# Changing a minibinder against a SirA family protein

The target is a SirA family protein from Pseudomonadota.

Target sequence: MAEYTLDARRLLCPLPVIRVQTRVAELMPGDTLRVHCTDPGALLDIPAWCRVHGHRVLESHQDAGEVSLVILIQTNEATTR

Starting binder sequence: GKKMKKLSKEELIIEMAKIMSEIQRSMAKEYGYDEDIRDSMILFLISAHDYLFYKKNKEEVKEYAKKYLNIIEKYGFKELAKELYELFKQLI

Predicted complex (target, then binder):
């Protein structure tokens, strides 16, 4: 289990989900990804992306114009290509 | 016919996202949050990206585009739906 971080700040939603998807394709089930955003729509978009791909949001936080979410990777998108 | 500026794959995704952002902001203000509508938007965006960059399932992106465009048109976003459809036509 490895922990990773992704900077998706200064991206208009729903664009952060594209960056998340690209990064997650490099990760394995059991890894976690902390995503940093500025558009508060990420609190809605990233969980939606997780629902449709079978991943889990472990936590989310919004403070002073920044948003972060932690995603637990549960499926292996690389093996379905 | 109408002559439309040819956009790169990245520009297409960015322009689609701009329109989607405007729609979702307006929809949330007028009607509130809806998970099913947001999921439909995400499925359309992601399938479009996968098709453009990884040559994945073209029929899937058509299905998600039809579903999302129909939803937002029903909610009164006909002009924005038309703009989004024009971008979708460049995609396929």
């Amino acid at each position: 289990m490895a922990e990773y971080t992704l900077d998706a700040r200064r991206l208009l939603c729903p664009l952060p989900v594209i960056r998340v998807q690209t990064r997650v394709a490099e990760l394995m089930p059991g890894d976690t990804l902390r995503v940093h955003c500025t558009d508060p729509g990420a609190l809605l978009d990233i969980p939606a992306w997780c629902r449709v791909h079978g991943h889990r949001v472990l936590e989310s936080h919004q403070d002073a114009g920044e948003v972060s979410l932690v995603i637990l990777i549960q499926t292996n998108e690389a093996t379905t290509r | 016919g109408k002559k439309m500026k040819k956009l790169s794959k990245e520009e297409l995704i960015i322009e689609m996202a701009k329109i989607m952002s405007e729609i979702q902001r307006s929809m949330a203000k007028e009607y509130g949050y809806d998970e099913d509508i947001r999921d439909s938007m995400i499925l359309f965006l992601i399938s479009a990206h996968d098709y453009l960059f990884y040559k994945k399932n073209k029929e899937e992106v058509k299905e998600y585009a039809k579903k999302y465009l129909n939803i937002i048109e029903k909610y009164g976003f006909k002009e924005l739906a038309k703009e989004l459809y024009e971008l979708f036509k460049q995609l396929i």

Nothing here is measured in a lab: every structure and every effect on binding is a computed prediction.

## Around the target's Pro14 and Gln21

Could Ala17Ile, Arg25His and Leu45Lys together boost binding? In the starting binder, Ala17 on helix 1 rests against the target's Pro14 and Leu15, Arg25 has no lasting target contact, and Leu45 on helix 2 lies against the target's Pro14 and Ile18.

No, predicted binding falls sharply, and the starting design stays. The mutant cannot be placed reliably on the target. Ile17 may crowd a close fit, and Lys45 may bury a charge on a nonpolar patch, but the three effects cannot be separated.

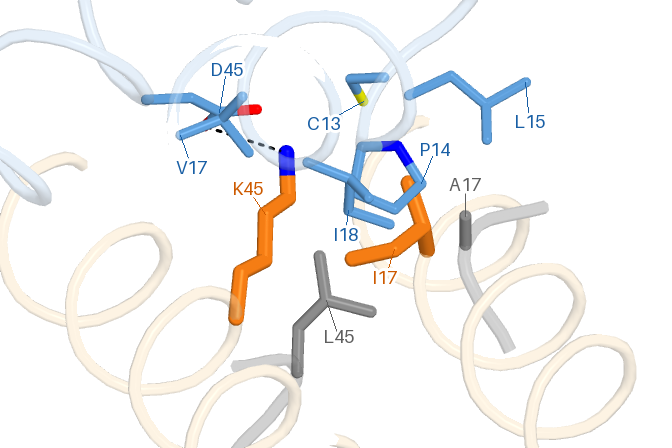
Ala17Ile and Leu45Lys near the target's Pro14, Leu15 and Ile18, with old side chains in gray, new ones in orange and target residues in blue. These views use one predicted model apiece and draw its polar contacts as dashes; the text goes by what most predictions agree on, which may be fewer bonds.

Would Ile46Ser be an affinity-maturing change? The binder's Ile46, on helix 2, packs against the target's Gln21 and Trp49.

Yes, predicted affinity rises, and this mutant becomes the best design so far. Ser46 forms hydrogen bonds with the target's Gln21 and His53, including a backbone bond with Gln21, and the binder's Ile42 gains contact with the target's Ala48. A smaller side chain may let the helix settle more comfortably.

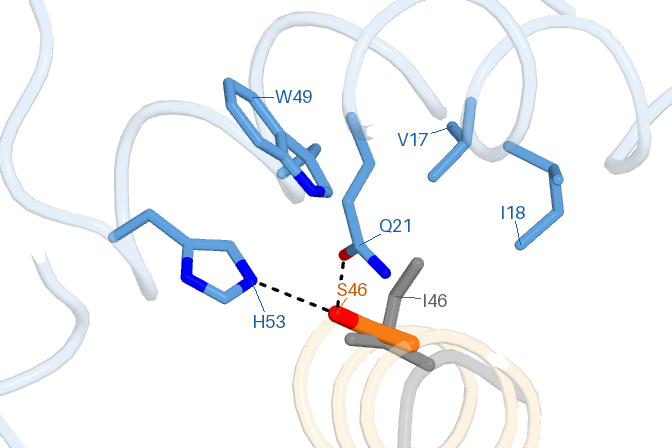
Ile46Ser near the target's Gln21, Trp49 and His53.

## Helix 2 and its surroundings

Would Glu35Gln be a gain or a loss for binding? The binder's Glu35, early in helix 2, lies against the target's Arg51 and forms a salt bridge with it.

A large predicted loss, so the change is dropped. Gln35 touches the target's Leu44 instead. The binder's Arg38 and Asp39 lose contact with the target's Ala48 and Val52, respectively, although its His49 now touches the target's Gln21. Glutamine is much like glutamate in size, so the missing negative charge is the likely cause.

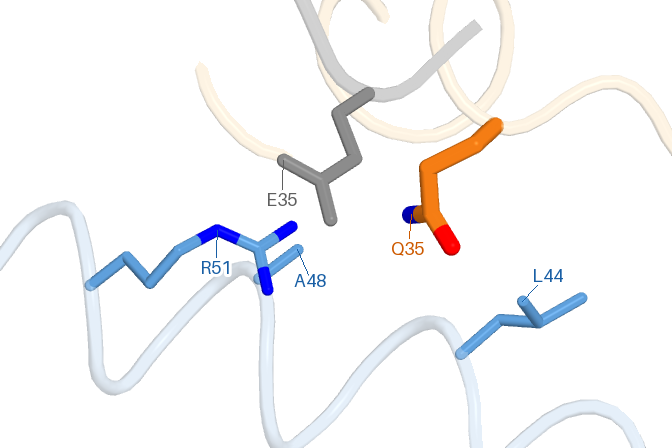
Glu35Gln with the target's Leu44, Ala48 and Arg51.

Is the Ile42Tyr mutant a better binder than the best design so far? The binder's Ile42, midway along helix 2, nestles among the target's Val17, Asp45, Ala48 and Trp49.

No, it is predicted to be far poorer and is set aside. No dependable bound arrangement emerges. A rigid aromatic ring is probably too large for this pocket.

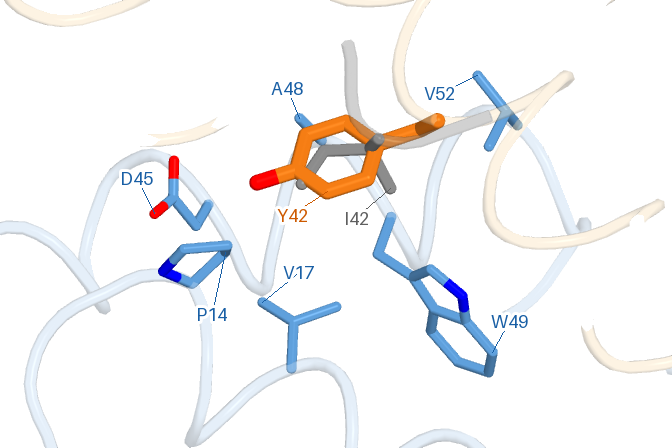
Ile42Tyr among the target's Val17, Asp45, Ala48 and Trp49.

Could Glu60Lys strengthen the binder's hold on the target? Glu60 sits on the binder's helix 3 and makes no consistent contact with the target.

Yes, it is predicted to boost binding, and Lys60 joins Ser46 in the best design so far. The contacts do not explain this. The only new feature is that Lys60 comes near the target's Arg81, a pairing of like charges that would normally be unfavorable.

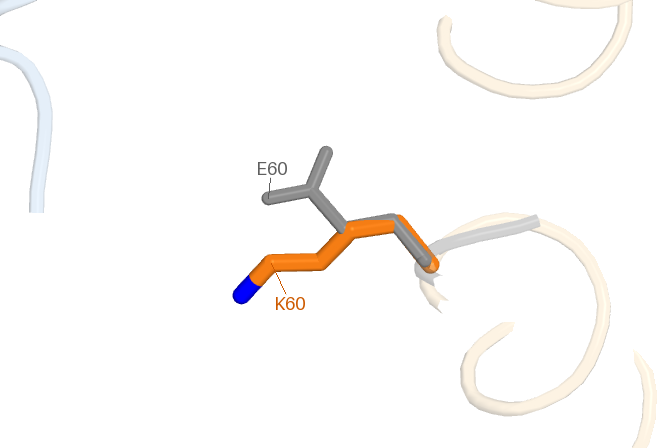
Glu60Lys, with no target residue close enough to be drawn.

Would His49Asp mature the binder's affinity? The binder's His49, farther along helix 2, packs against the target's Ile18.

No, it erodes computed affinity, and His49 stays. Asp49 still touches Ile18 and adds a hydrogen bond to the target's Gln21. Holding a carboxylate beside a nonpolar side chain may cost more than that bond returns.

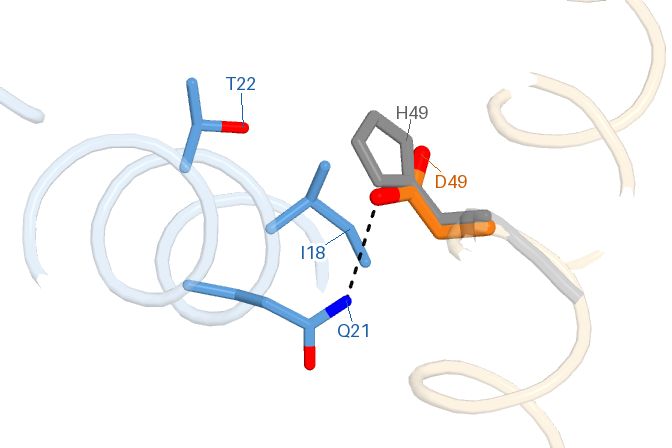
His49Asp near the target's Ile18, Gln21 and Thr22.

Does binding gain or lose from Ile42Val? The binder's Ile42 touches the target's Val17, Asp45, Ala48 and Trp49.

Neither one: the prediction is about level, and Ile42 is kept. Val42 reaches only Ala48 and Trp49. Meanwhile the binder's Ser21 touches the target's Leu12 and hydrogen-bonds to the backbone of its Cys13, and the binder's Arg38 packs against the target's Asp45. These additions may offset the lost contacts of a shorter but similarly branched side chain.

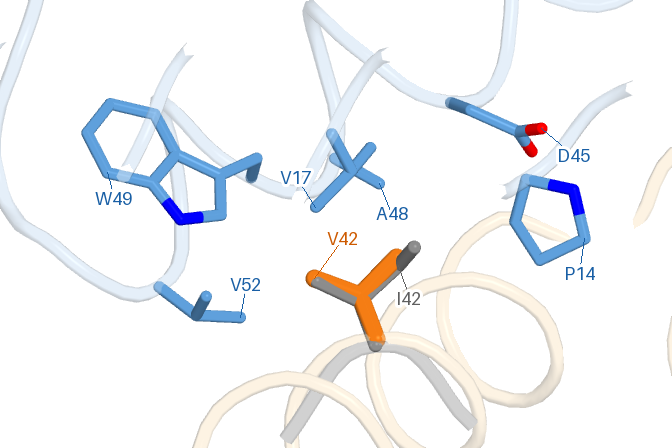
Ile42Val among the target's Val17, Asp45, Ala48 and Trp49.

Does Ser46Val make a better binder than the best design so far? The binder's Ser46 hydrogen-bonds with the target's Gln21 and His53.

No, the two are predicted to be on par, and Ser46 remains. Val46 trades those bonds for packing against Gln21. Elsewhere, the binder's Tyr33 hydrogen-bonds to the target's Arg51, and its Ser21 and Arg38 touch the target's Leu12 and Asp45, respectively, while its Ile42 loses the target's Ala48. Since valine does about as well as serine, the earlier gain over isoleucine may owe more to reduced bulk than to hydrogen bonding.

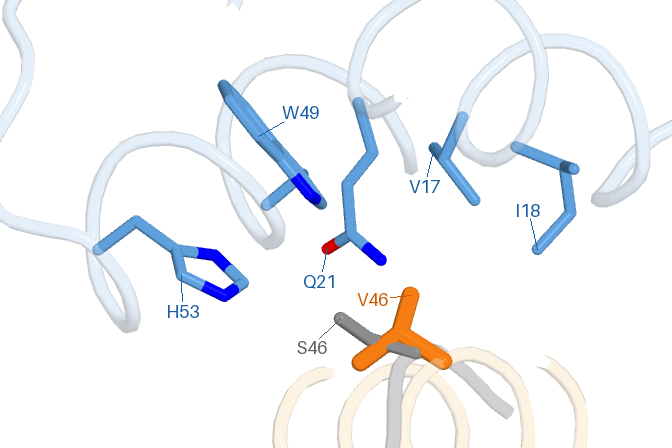
Ser46Val near the target's Gln21, Trp49 and His53.

## The target's pocket at Trp49 and the neighboring surface

Could Ile42Met boost binding? The binder's Ile42 occupies the pocket lined by the target's Val17, Asp45, Ala48 and Trp49.

No, it is expected to reduce binding and is not kept. Met42 touches the same residues, the binder's Ile13 gains contact with the target's Ile18, and its His49 hydrogen-bonds to the target's Gln21. These contacts do not account for the decline. Perhaps a long, flexible side chain suits the pocket less well than a compact, branched one.

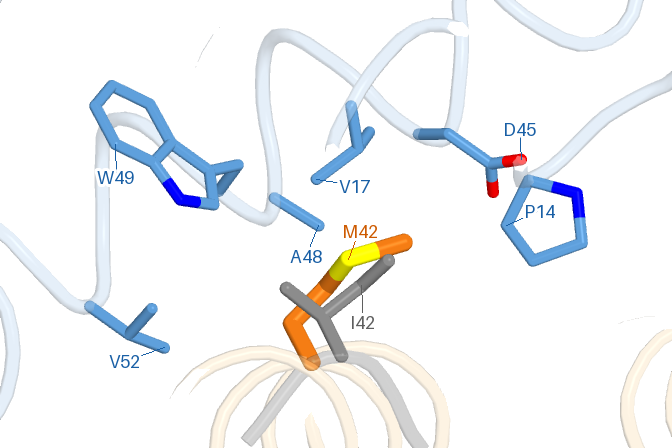
Ile42Met among the target's Val17, Asp45, Ala48 and Trp49.

Would Glu35Tyr count as an affinity-maturing change? The binder's Glu35 packs against the target's Arg51 and pairs with its charge.

No, predicted affinity drops, and Glu35 is retained. Tyr35 only grazes Arg51, while the binder's Ser21 picks up contact with the target's Leu12. The loss is smaller than with glutamine, but both results suggest that this position needs its negative charge.

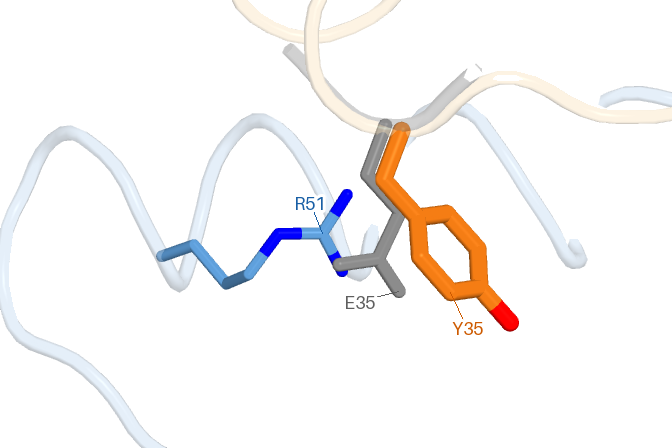
Glu35Tyr beside the target's Arg51.

Would Ile42Tyr be a gain or a loss in the design that now carries Lys60? Here too, the binder's Ile42 contacts the target's Val17, Asp45, Ala48 and Trp49.

A large predicted loss, and the best design so far stands. As before, the mutant finds no convincing position on the target. A change over on helix 3 apparently does nothing to make room for the ring.

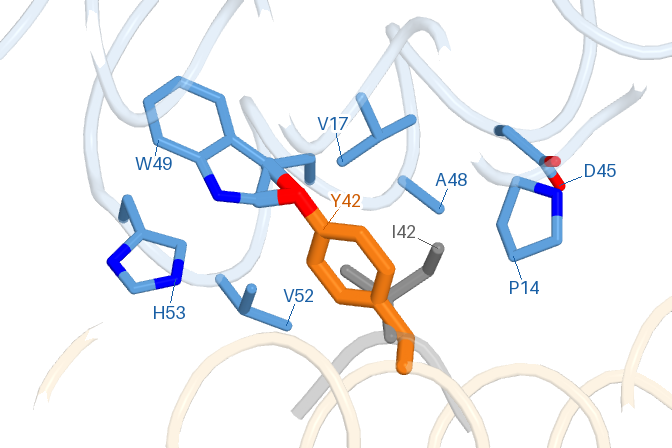
Ile42Tyr with the target's Val17, Asp45, Ala48, Trp49 and His53.

Is the Leu45Asp mutant a better binder than the best design so far? The binder's Leu45 covers the target's Pro14 and Ile18.

No, it is modelled as far poorer and is discarded. Its placement on the target is too uncertain to read contacts from. Aspartate probably strips away hydrophobic packing and leaves a charge with no partner. This also makes Lys45 a plausible contributor to the first mutant's result, without clearing the other two changes.

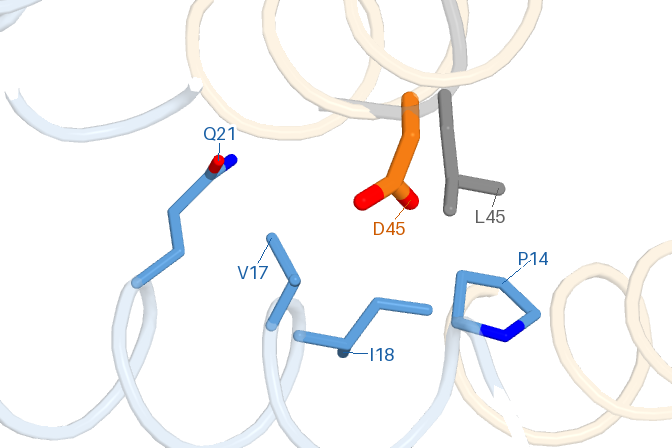
Leu45Asp near the target's Pro14, Val17, Ile18 and Gln21.

Could Asp39Gln tighten binding? The binder's Asp39, one helical turn from its Glu35, forms a salt bridge with the target's Arg51 and touches the target's Val52.

No, predicted binding weakens, and Asp39 stays. Gln39 makes only a hydrogen bond to Arg51. The binder's Glu35 stops packing against Arg51, and its Arg38 loses the target's Ala48. New hydrogen bonds from the binder's Ser21 to the target's Cys13 backbone and from its His49 to the target's Gln21 do not compensate. Arg51 seems best served by two acidic partners.

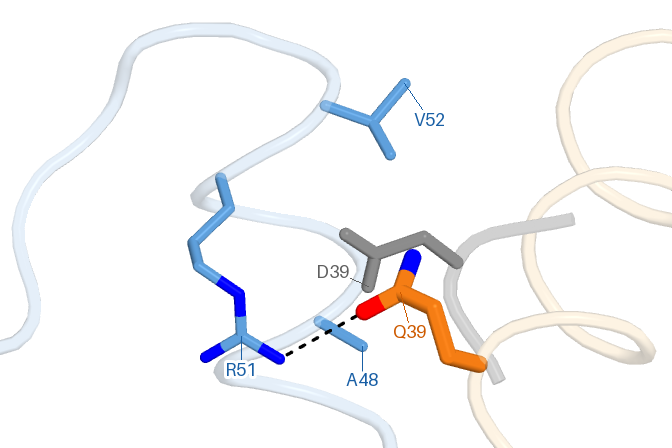
Asp39Gln with the target's Ala48, Arg51 and Val52.

## The target's Cys13 loop and the helix beyond it

Would Ser21His, Tyr54Lys and Glu83Met together mature affinity? In the binder, Ser21 on helix 1 only brushes the target's Cys13 and Pro14, Tyr54 on helix 2 grazes the target's Thr22, and Glu83 on helix 4 has no regular target contact.

Yes, computed affinity improves, and all three changes enter the best design so far. His21 packs against Cys13 and hydrogen-bonds to its backbone. Lys54 lightly touches the target's Ala25, and Met83 makes no lasting contact. The longer reach of histidine toward the loop is a plausible explanation, but none of these changes is tested alone, so the gain belongs to the set.

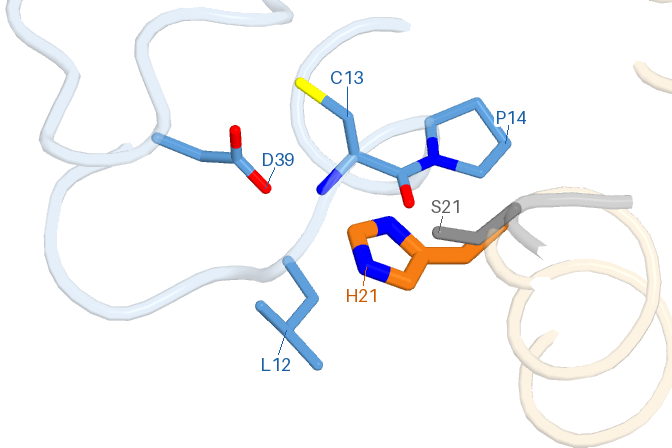
Ser21His near the target's Leu12, Cys13 and Pro14.

Would Ile42Val, His49Asp and Asp50Leu together be a gain or a loss? On the binder's helix 2, Ile42 touches the target's Val17, Asp45, Ala48 and Trp49. The binder's His49 packs against the target's Ile18, and both His49 and Asp50 hydrogen-bond to the target's Gln21.

A predicted loss, so none is carried forward. Val42 keeps only Ala48 and Trp49, Asp49 retains the histidine's contacts, and Leu50 packs against Gln21 without a hydrogen bond. The binder's Arg38 also loses the target's Ala48. His49Asp is a likely contributor, since it lowered predicted binding by itself earlier, but this mutant cannot apportion the effect.

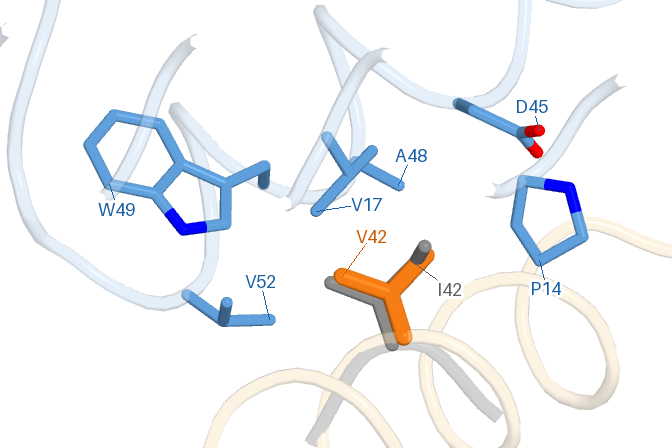
Ile42Val with the target's Val17, Asp45, Ala48 and Trp49.

Does Asp50Leu alone make a better binder than the best design so far? The binder's Asp50 hydrogen-bonds to the target's Gln21.

No, they are on par in the prediction, and Asp50 is kept. Leu50 packs against Gln21 instead, so the hydrogen bond appears replaceable. This points further toward His49Asp in the preceding mutant, though the changes there could also interact.

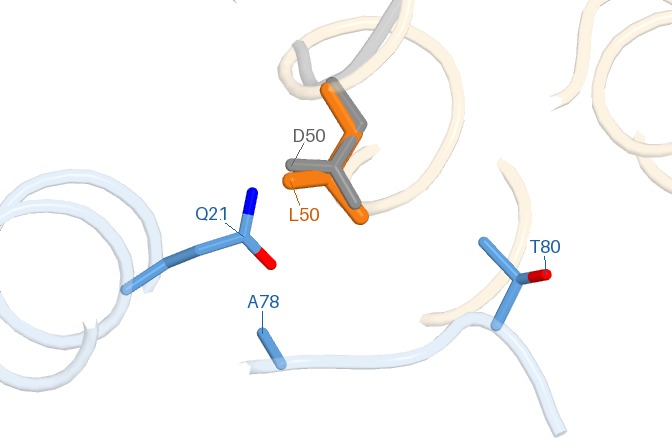
Asp50Leu near the target's Gln21, Ala78 and Thr80.

## The whole interface

The best design overall carries Ser21His, Ile46Ser, Tyr54Lys, Glu60Lys and Glu83Met. It is predicted to bind far better than the starting design, and its interface is modelled with confidence.

Final binder sequence: GKKMKKLSKEELIIEMAKIMHEIQRSMAKEYGYDEDIRDSMILFLSSAHDYLFKKKNKEKVKEYAKKYLNIIEKYGFKELAKMLYELFKQLI

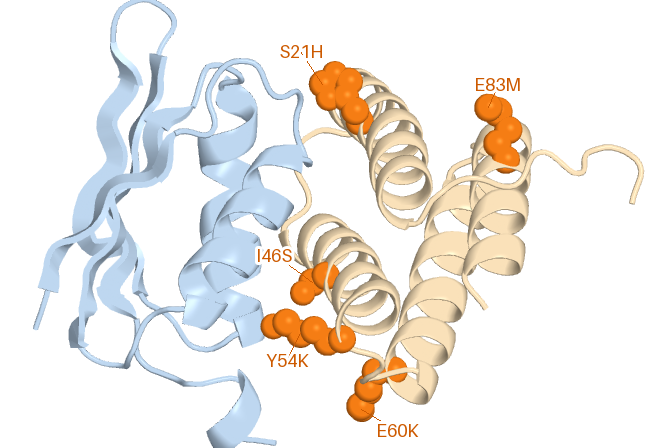
The final complex, with the target in pale blue, the binder in pale orange and the side chains that differ from the start as orange spheres.

What does this target want from a binder? The predictions favor a helix that presents nonpolar side chains beside a pair of acids. Binder position 42 does best with a compact, branched residue, isoleucine or valine, against the target's Ala48 and Trp49. Position 45 favors leucine over the target's Pro14 and Ile18, while Glu35 and Asp39 both pair with the target's Arg51. The binder's Ala17, Met20 and Met41 also cover Pro14, and its Arg38 forms a salt bridge with the target's Asp45, though none of these is tested individually.

Near the target's Gln21, the predictions favor a small residue, serine or valine, at binder position 46 and histidine over aspartate at 49, while 50 accepts aspartate or leucine. The binder's His21, against the target's Cys13, is supported only together with Lys54 and Met83, and Lys60 helps for reasons the contacts do not reveal. The changes the predictions argue against are tyrosine or methionine at 42, aspartate at 45 or 49, and removal of either negative charge facing the target's Arg51.